# Mutational analysis of a minibinder against RuvC

The target was RuvC from Caudoviricetes.

Target sequence: MRLLALDQSLNTTGVAVFDNDKILNCGAFTIHSNQELGKRLTEFLYELDDLYETYHFDAIVYEDIQLQMGNVETYKKLAYVQAMILFWCEKHEKNLYCLSPSHWRKILKDKYGMSWGRKRAEQKQTAIDFIQEHYKKEVDSDTADAICIGCAANIEINKTESAF

Starting binder sequence: DDEDDALLDRIDRLVEEWFAERREAIEASGSADSPRRLRRARRAARRFRAIRRAARGGGSVSFGFVDDDQ

Predicted starting complex, target first:
């Protein structure tokens, strides 16, 4: 099963493509912030189209986005990125999975014994270190979370399938 | 800005129209998969409306790991 994992935003989106437990490719894409919001959302859909044309993935996993108090305009934009992923998956009849940051970190902690720390910089470095150890890959911070999200999603998917 | 809001309103209308047309096409196909595909399409439309409501000042939205269609 091929899985596209996203650490999505309207600026830089982290990307990882898995074939089962193997990383086929990883990286990030950037959407220019000097465009109208509608054009940025359309460009996000074009990036998904391009990824699909290249990899023909079976499913997407993305990171859950939560409203932070007093930042309604930022949440509005990020919620519409989620809406575009949802729309894309329904249009192409692909399965869609969602993981919160605390959820995918807990999955990896339970499986591999990782200690995430409390600060964002510590969490990013932990992700980078895990990927070097487990996948023998050096990645930057833009890519690291996407790989971890996909790794956690594969663990959860395999649990569901094994339980049957 | 006002141009962003107008574009989002257009996106909202186009996506809702698309979901309506998709449901009609699934119904018209008469295939054995139609009930499952229709349930999936209706769920996606409900989730889109929930995201839109939250984005427009209705609060927040969160979904579980699986998209409820096993």
């Amino acid at each position: 099963m091929r899985l596209l994992a996203l650490d999505q935003s309207l600026n830089t989106t982290g990307v990882a493509v898995f074939d089962n437990d193997k990383i086929l490719n990883c990286g990030a894409f950037t959407i220019h912030s000097n465009q109208e919001l509608g054009k940025r959302l359309t460009e996000f859909l074009y990036e998904l189209d391009d990824l699909y044309e290249t990899y023909h993935f079976d499913a997407i996993v993305y990171e859950d986005i939560q409203l932070q108090m007093g930042n309604v305009e930022t949440y509005k934009k990020l919620a519409y990125v989620q809406a575009m992923i949802l729309f894309w998956c329904e249009k192409h009849e692909k399965n869609l999975y969602c993981l919160s940051p605390s959820h995918w970190r807990k999955i990896l902690k339970d499986k591999y014994g990782m200690s995430w720390g409390r600060k964002r910089a510590e969490q990013k470095q932990t992700a980078i270190d895990f990927i070097q150890e487990h996948y023998k890959k050096e990645v930057d911070s833009d890519t690291a979370d996407a790989i971890c999200i996909g790794c956690a999603a594969n663990i959860e998917i395999n649990k569901t399938e094994s339980a049957f | 800005d006002d141009e962003d809001d107008a574009l989002l309103d257009r996106i909202d209308r186009l996506v809702e129209e698309w979901f309506a047309e998709r449901r009609e096409a699934i119904e018209a196909s008469g295939s054995a998969d139609s009930p499952r595909r229709l349930r999936r399409a209706r769920r996606a439309a409900r989730r889109f409306r929930a995201i839109r409501r939250a984005a427009r000042g209705g609060g927040s939205v969160s979904f579980g790991f699986v998209d409820d269609d096993q």

All structures and effects reported here were computed, and none was confirmed by measurement.

## Round 1: I11E + F48Y + F65M

In the starting binder, Ile11 of helix 1 grazed target Leu41 and Met84, Phe48 of helix 2 rested on target Ala83, and Phe65 of the C-terminal tail lay against target Tyr97, Leu99, Ala153, Glu156 and Ile157. The predicted effect was strongly negative. The variant could not be placed reliably. A charge beside nonpolar residues may have contributed, but the mutations were not separated.

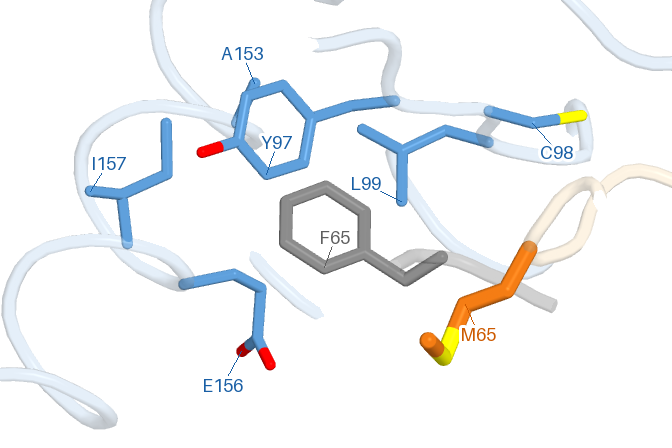
F65M overlaid on the earlier pose, with the old side chain gray, the new one orange, and target residues including Tyr97, Leu99 and Ile157 blue. Dashes in these pictures mark polar contacts in a single prediction; the description keeps to bonds found in a majority of the models.

## Round 2: F65I

This mutation replaced only Phe65, whose backbone also hydrogen-bonded to that of target Cys98. The modelled interface improved, and the variant became the template, the design carried forward. Ile65 retained target Tyr97, Ala153, Glu156 and Ile157 but lost Leu99 and the backbone bond. The patch apparently accepted an aliphatic side chain, although the contacts did not explain the gain.

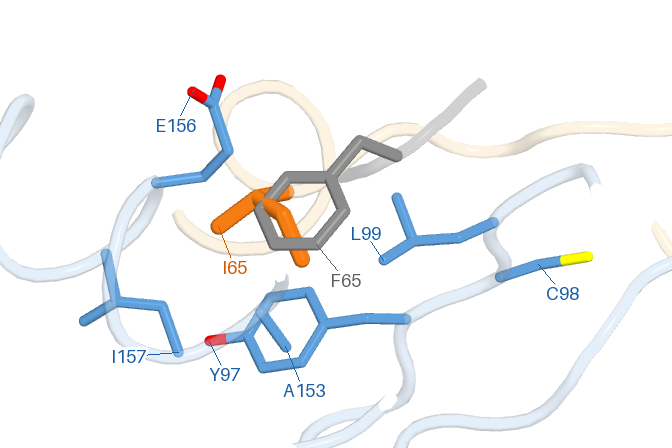
F65I beside target Tyr97, Ala153 and Ile157.

## Round 3: L7V + I65F

Binder Leu7 in helix 1 touched target Leu37 and Gly38, while Ile65 occupied the patch around target Tyr97. The predicted effect was positive, and both mutations were kept. Val7 touched only target Leu37, Phe65 recovered its original contacts, and the tail gained hydrogen bonds to target Asp64 and Tyr75. Only L7V now distinguished the template from the start, so it accounted for the net gain, perhaps by letting helix 1 sit better.

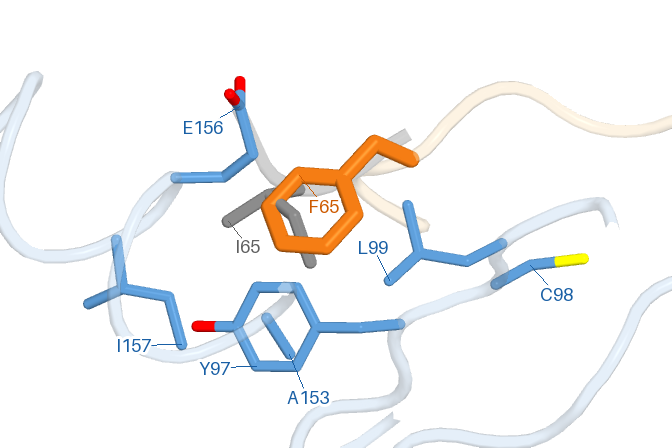
I65F beside target Tyr97, Cys98 and Leu99.

## Round 4: L8M + W18Y + R37N

On helix 1, Leu8 contacted target Leu37, Lys76 and Tyr80, and Trp18 covered target Phe87, Glu90 and Lys91. Arg37 on helix 2 paired with target Glu93. The modelled interface deteriorated sharply. Met8 additionally reached target Lys77, but Tyr18 lost target Glu90 and Asn37 had no steady partner. The smaller ring and missing salt bridge were plausible causes.

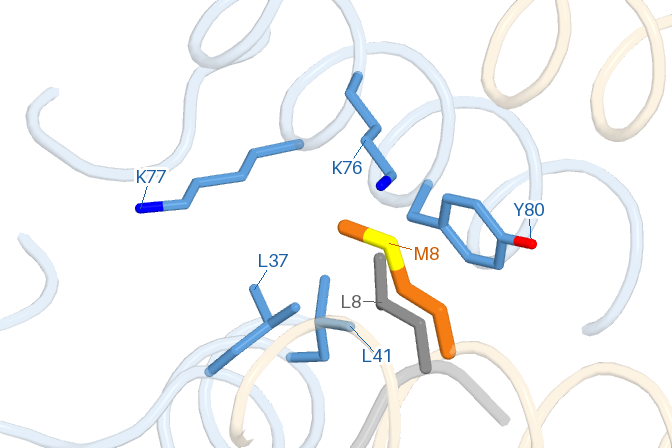
L8M among target Leu37, Lys76, Lys77 and Tyr80.

## Round 5: L8I + F19I + R22K

Along helix 1, Leu8 faced target Leu37, Lys76 and Tyr80, Phe19 touched target Glu90, and Arg22 bonded to that glutamate's side chain and backbone. The combination had a negative predicted effect. Ile8 and Lys22 preserved their partners, with Lys22 adding target Glu93, whereas Ile19 disengaged. New salt bridges may not have offset the lost aromatic packing and lost hydrogen bonds to target Tyr75 and Tyr80.

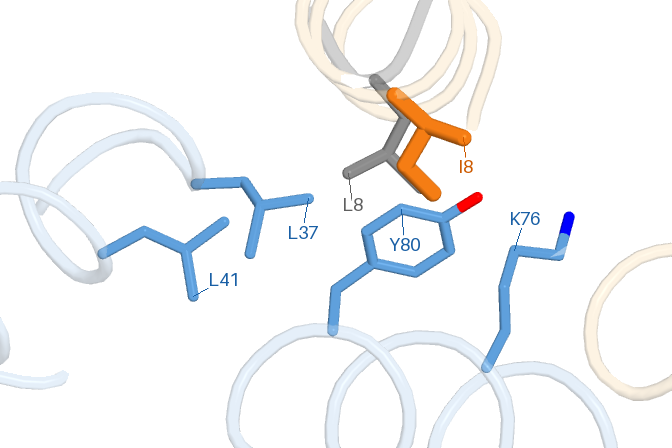
L8I among target Leu37, Lys76 and Tyr80.

## Round 6: R40Y + R47Y + A55P

In helix 2, Arg40 skimmed target Glu90 and Glu93, Arg47 leaned on target Leu86, and Ala55 met target Lys76 and Tyr80. The predicted effect was severely negative, and no dependable binding geometry emerged. Proline may have distorted the helix, while removing the arginines reduced positive charge near the target's glutamates.

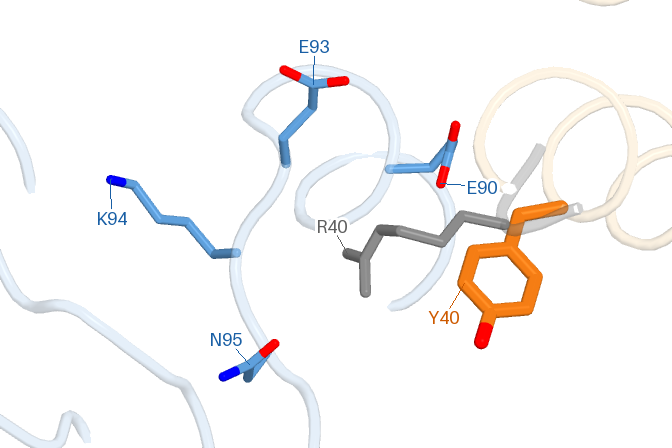
R40Y overlaid on the earlier pose, near target Glu90, Glu93 and Lys94.

## Round 7: R56L + S62D + F65Y

Binder Arg56 (helix 2) and Ser62 (tail) hydrogen-bonded to target Tyr80 and Asp64, respectively, and Phe65 filled its largely nonpolar patch. The modelled interface deteriorated. Leu56 lost contact, and Asp62 bonded instead to the backbone of target Ser100, possibly repelled by Asp64. Tyr65 reached target Thr160 but gave up Cys98, Leu99, Ala153 and Glu156, suggesting that its hydroxyl fitted poorly.

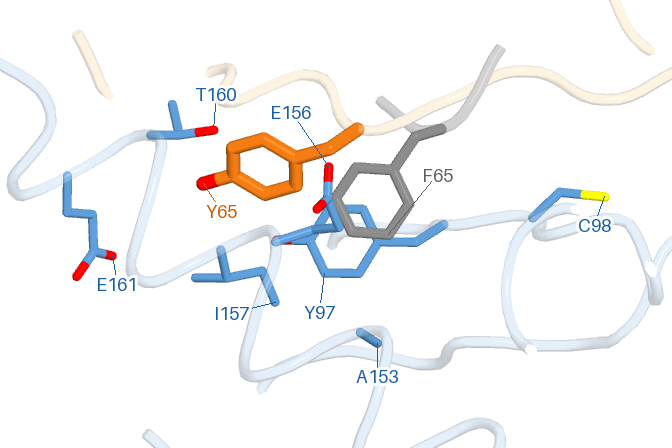
F65Y beside target Tyr97, Ile157 and Thr160.

## Round 8: R56Y + V66P + D67E

Binder Arg56 bonded to target Tyr80, while tail residues Val66 and Asp67 brushed target Leu96. A large negative effect was predicted. Tyr56 settled against target Lys76, and neither Pro66 nor Glu67 held a contact. The lost hydrogen bond or proline's restriction of the tail backbone could have been responsible.

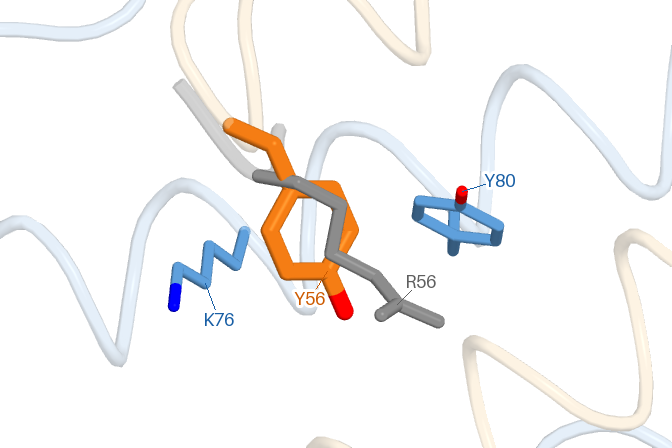
R56Y near target Lys76 and Tyr80.

## Round 9: L8F + R52T + V66R

Binder Leu8 sat among target Leu37, Lys76 and Tyr80. Arg52 in helix 2 made marginal contact with target Tyr80, as did Val66 with target Leu96 and Tyr97. The modelled interface improved, and all three mutations entered the template. Phe8 added target Lys77, Thr52 pressed against target Tyr80, and Arg66 lay along target Tyr97 and hydrogen-bonded to Thr160. Binder Phe48 also gained target Met84 and Phe87. Fuller packing probably helped, though no single mutation could be credited.

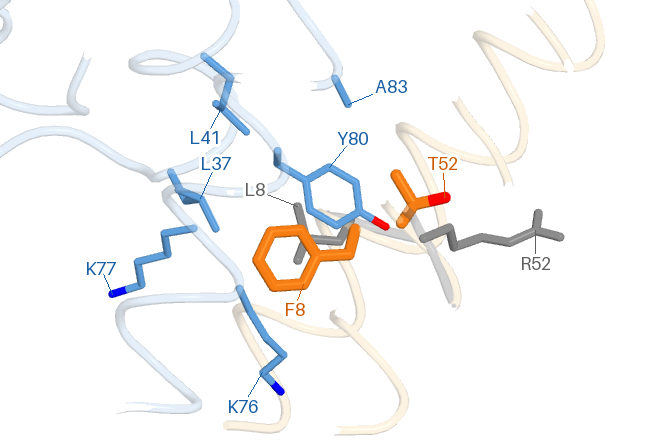
L8F + R52T around target Leu37, Lys76, Lys77 and Tyr80.

## Round 10: G59E

Gly59, in the loop after helix 2, lay at the fringe of target Leu67 and Tyr75. The predicted effect was neutral, so the template was retained. Glu59 stayed equally peripheral, probably facing solvent, and binder Ser62 lost its bond to target Asp64 without evident cost.

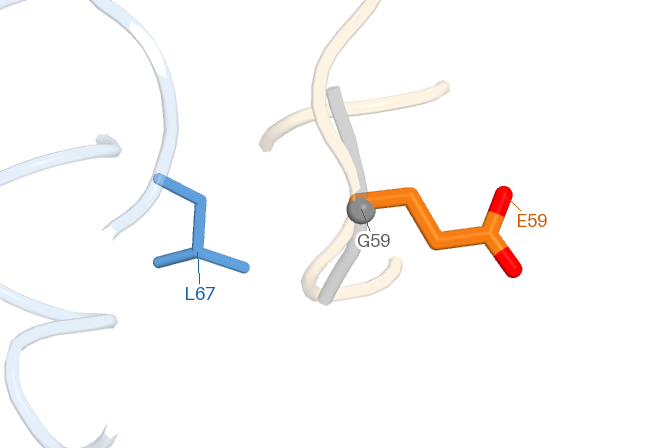
G59E near target Leu67.

## Round 11: F8E

The ring of binder Phe8 contacted target Leu37, Lys76, Lys77 and Tyr80. With glutamate there, the modelled interface deteriorated markedly. Glu8 found no stable partner despite the nearby lysines, and binder Asp4 lost target Leu37 and Lys77. This single mutation suggested that the site rewarded nonpolar packing over charge pairing.

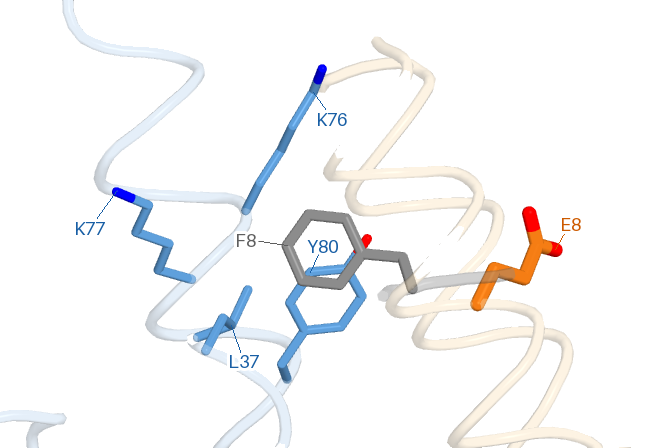
F8E among target Leu37, Lys76, Lys77 and Tyr80.

## Round 12: D1N + D67S

Near the binder's two ends, the Asp1 backbone bonded to target Glu73, and Asp67 lightly touched target Leu96. The modelled interface was about as good as before, and the template stood. Asn1 lost its bond, while Ser67 bonded to the backbone of target Leu96. These changes may have cancelled or simply mattered little.

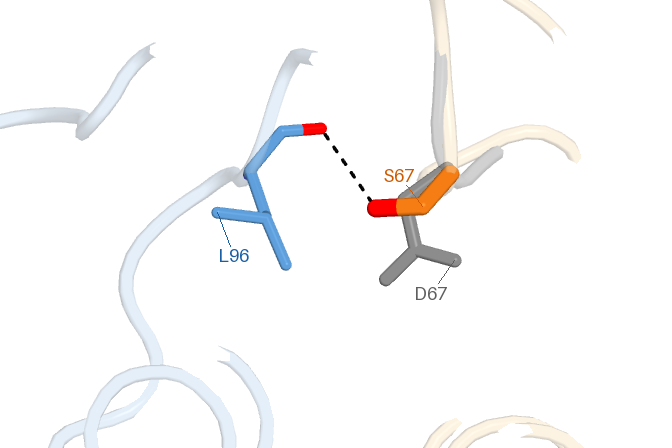
D67S beside target Leu96.

## Round 13: A6R + D67S

Binder Ala6 in helix 1 had no lasting contact, and Asp67 only grazed target Leu96. Essentially no effect was predicted, and neither mutation was kept. Neither Arg6 nor Ser67 engaged the target, implying that the serine's bonds in the previous round were fragile.

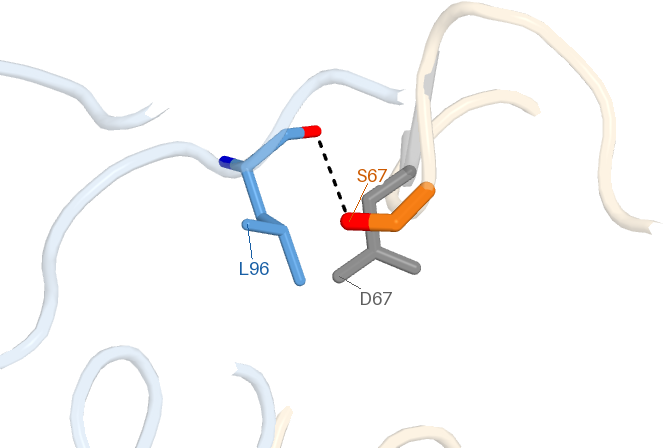
D67S near target Leu96.

## Round 14: R22K + R47I + R56M

Binder Arg22 bonded to target Glu90 and Lys91, Arg47 rested on target Leu86, and Arg56 on target Tyr80. The predicted effect was strongly negative, leaving no trustworthy placement from which to read contacts. Removing three arginines may have cost both hydrogen bonds and favorable charge, but their individual roles remained unresolved.

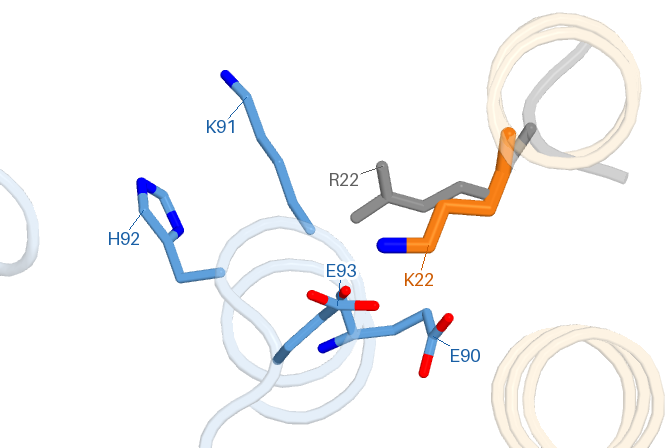
R22K overlaid on the earlier pose, near target Glu90, Lys91 and Glu93.

## Round 15: F8T + R40K

Binder Phe8 spanned target Leu37, Lys76, Lys77 and Tyr80. Arg40 formed a salt bridge with target Glu90, touched Glu93 and bonded to the Lys94 backbone. Here the modelled interface deteriorated. Thr8 retained only target Tyr80, and Lys40 only the salt bridge. Threonine was probably too small, and lysine lacked arginine's broad hydrogen-bonding group.

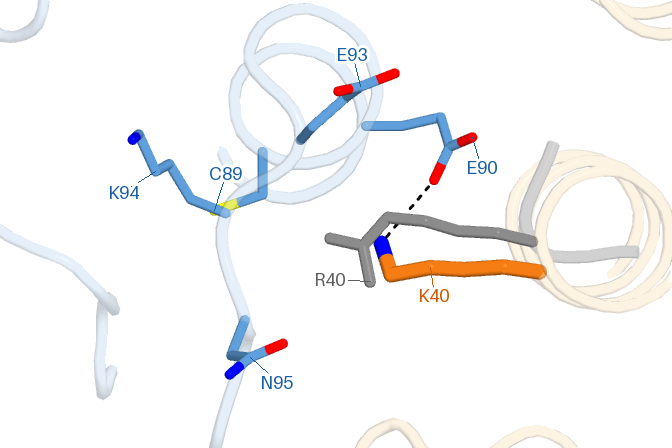
R40K near target Glu90, Glu93 and Lys94.

## Round 16: A44M + D67S

Binder Ala44 in helix 2 abutted target Glu90, and Asp67 sat loosely by target Leu96. The predicted effect was negligible, and the template was unchanged. Met44 additionally reached target Leu86, and Ser67 paired with the backbone of target Leu96. Why these added contacts brought no benefit was unclear.

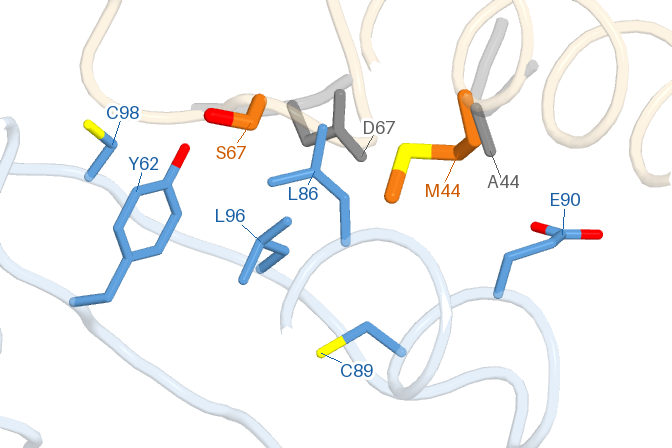
A44M + D67S with target Leu86, Glu90 and Leu96.

## Final design

The best design was the round 9 template, carrying L7V + L8F + R52T + V66R. Its interface was modelled with confidence and was greatly improved over the start.

Final sequence: DDEDDAVFDRIDRLVEEWFAERREAIEASGSADSPRRLRRARRAARRFRAITRAARGGGSVSFGFRDDDQ

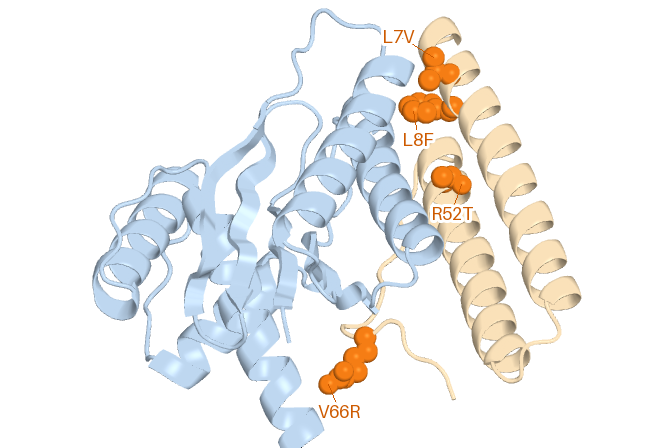
The final complex, with the target pale blue, the binder pale orange and side chains that differ from the start as orange spheres.

## What the predictions favored

The predictions favored a large hydrophobic residue at binder position 8, against target Leu37, Lys76, Lys77 and Tyr80, with valine preferred to leucine at position 7. In the best design, binder Trp18, Phe48, Ile51, Thr52 and Ala55 extended this packing along the target helix from Tyr75 to Lys91. Binder arginines 22, 37 and 40 complemented target Glu90 and Glu93. In the tail, phenylalanine or isoleucine at position 65 suited the patch around target Tyr97 and Ile157, and Arg66 reached target Thr160.

The clearest change to avoid was glutamate at binder position 8. Variants that shrank that residue, introduced proline at 55 or 66, or replaced arginine at 22, 37, 40, 47 or 56 also fared worse, although always alongside other mutations. The substitutions tried at binder positions 1, 6, 44 and 59, and serine at 67, offered no predicted gain.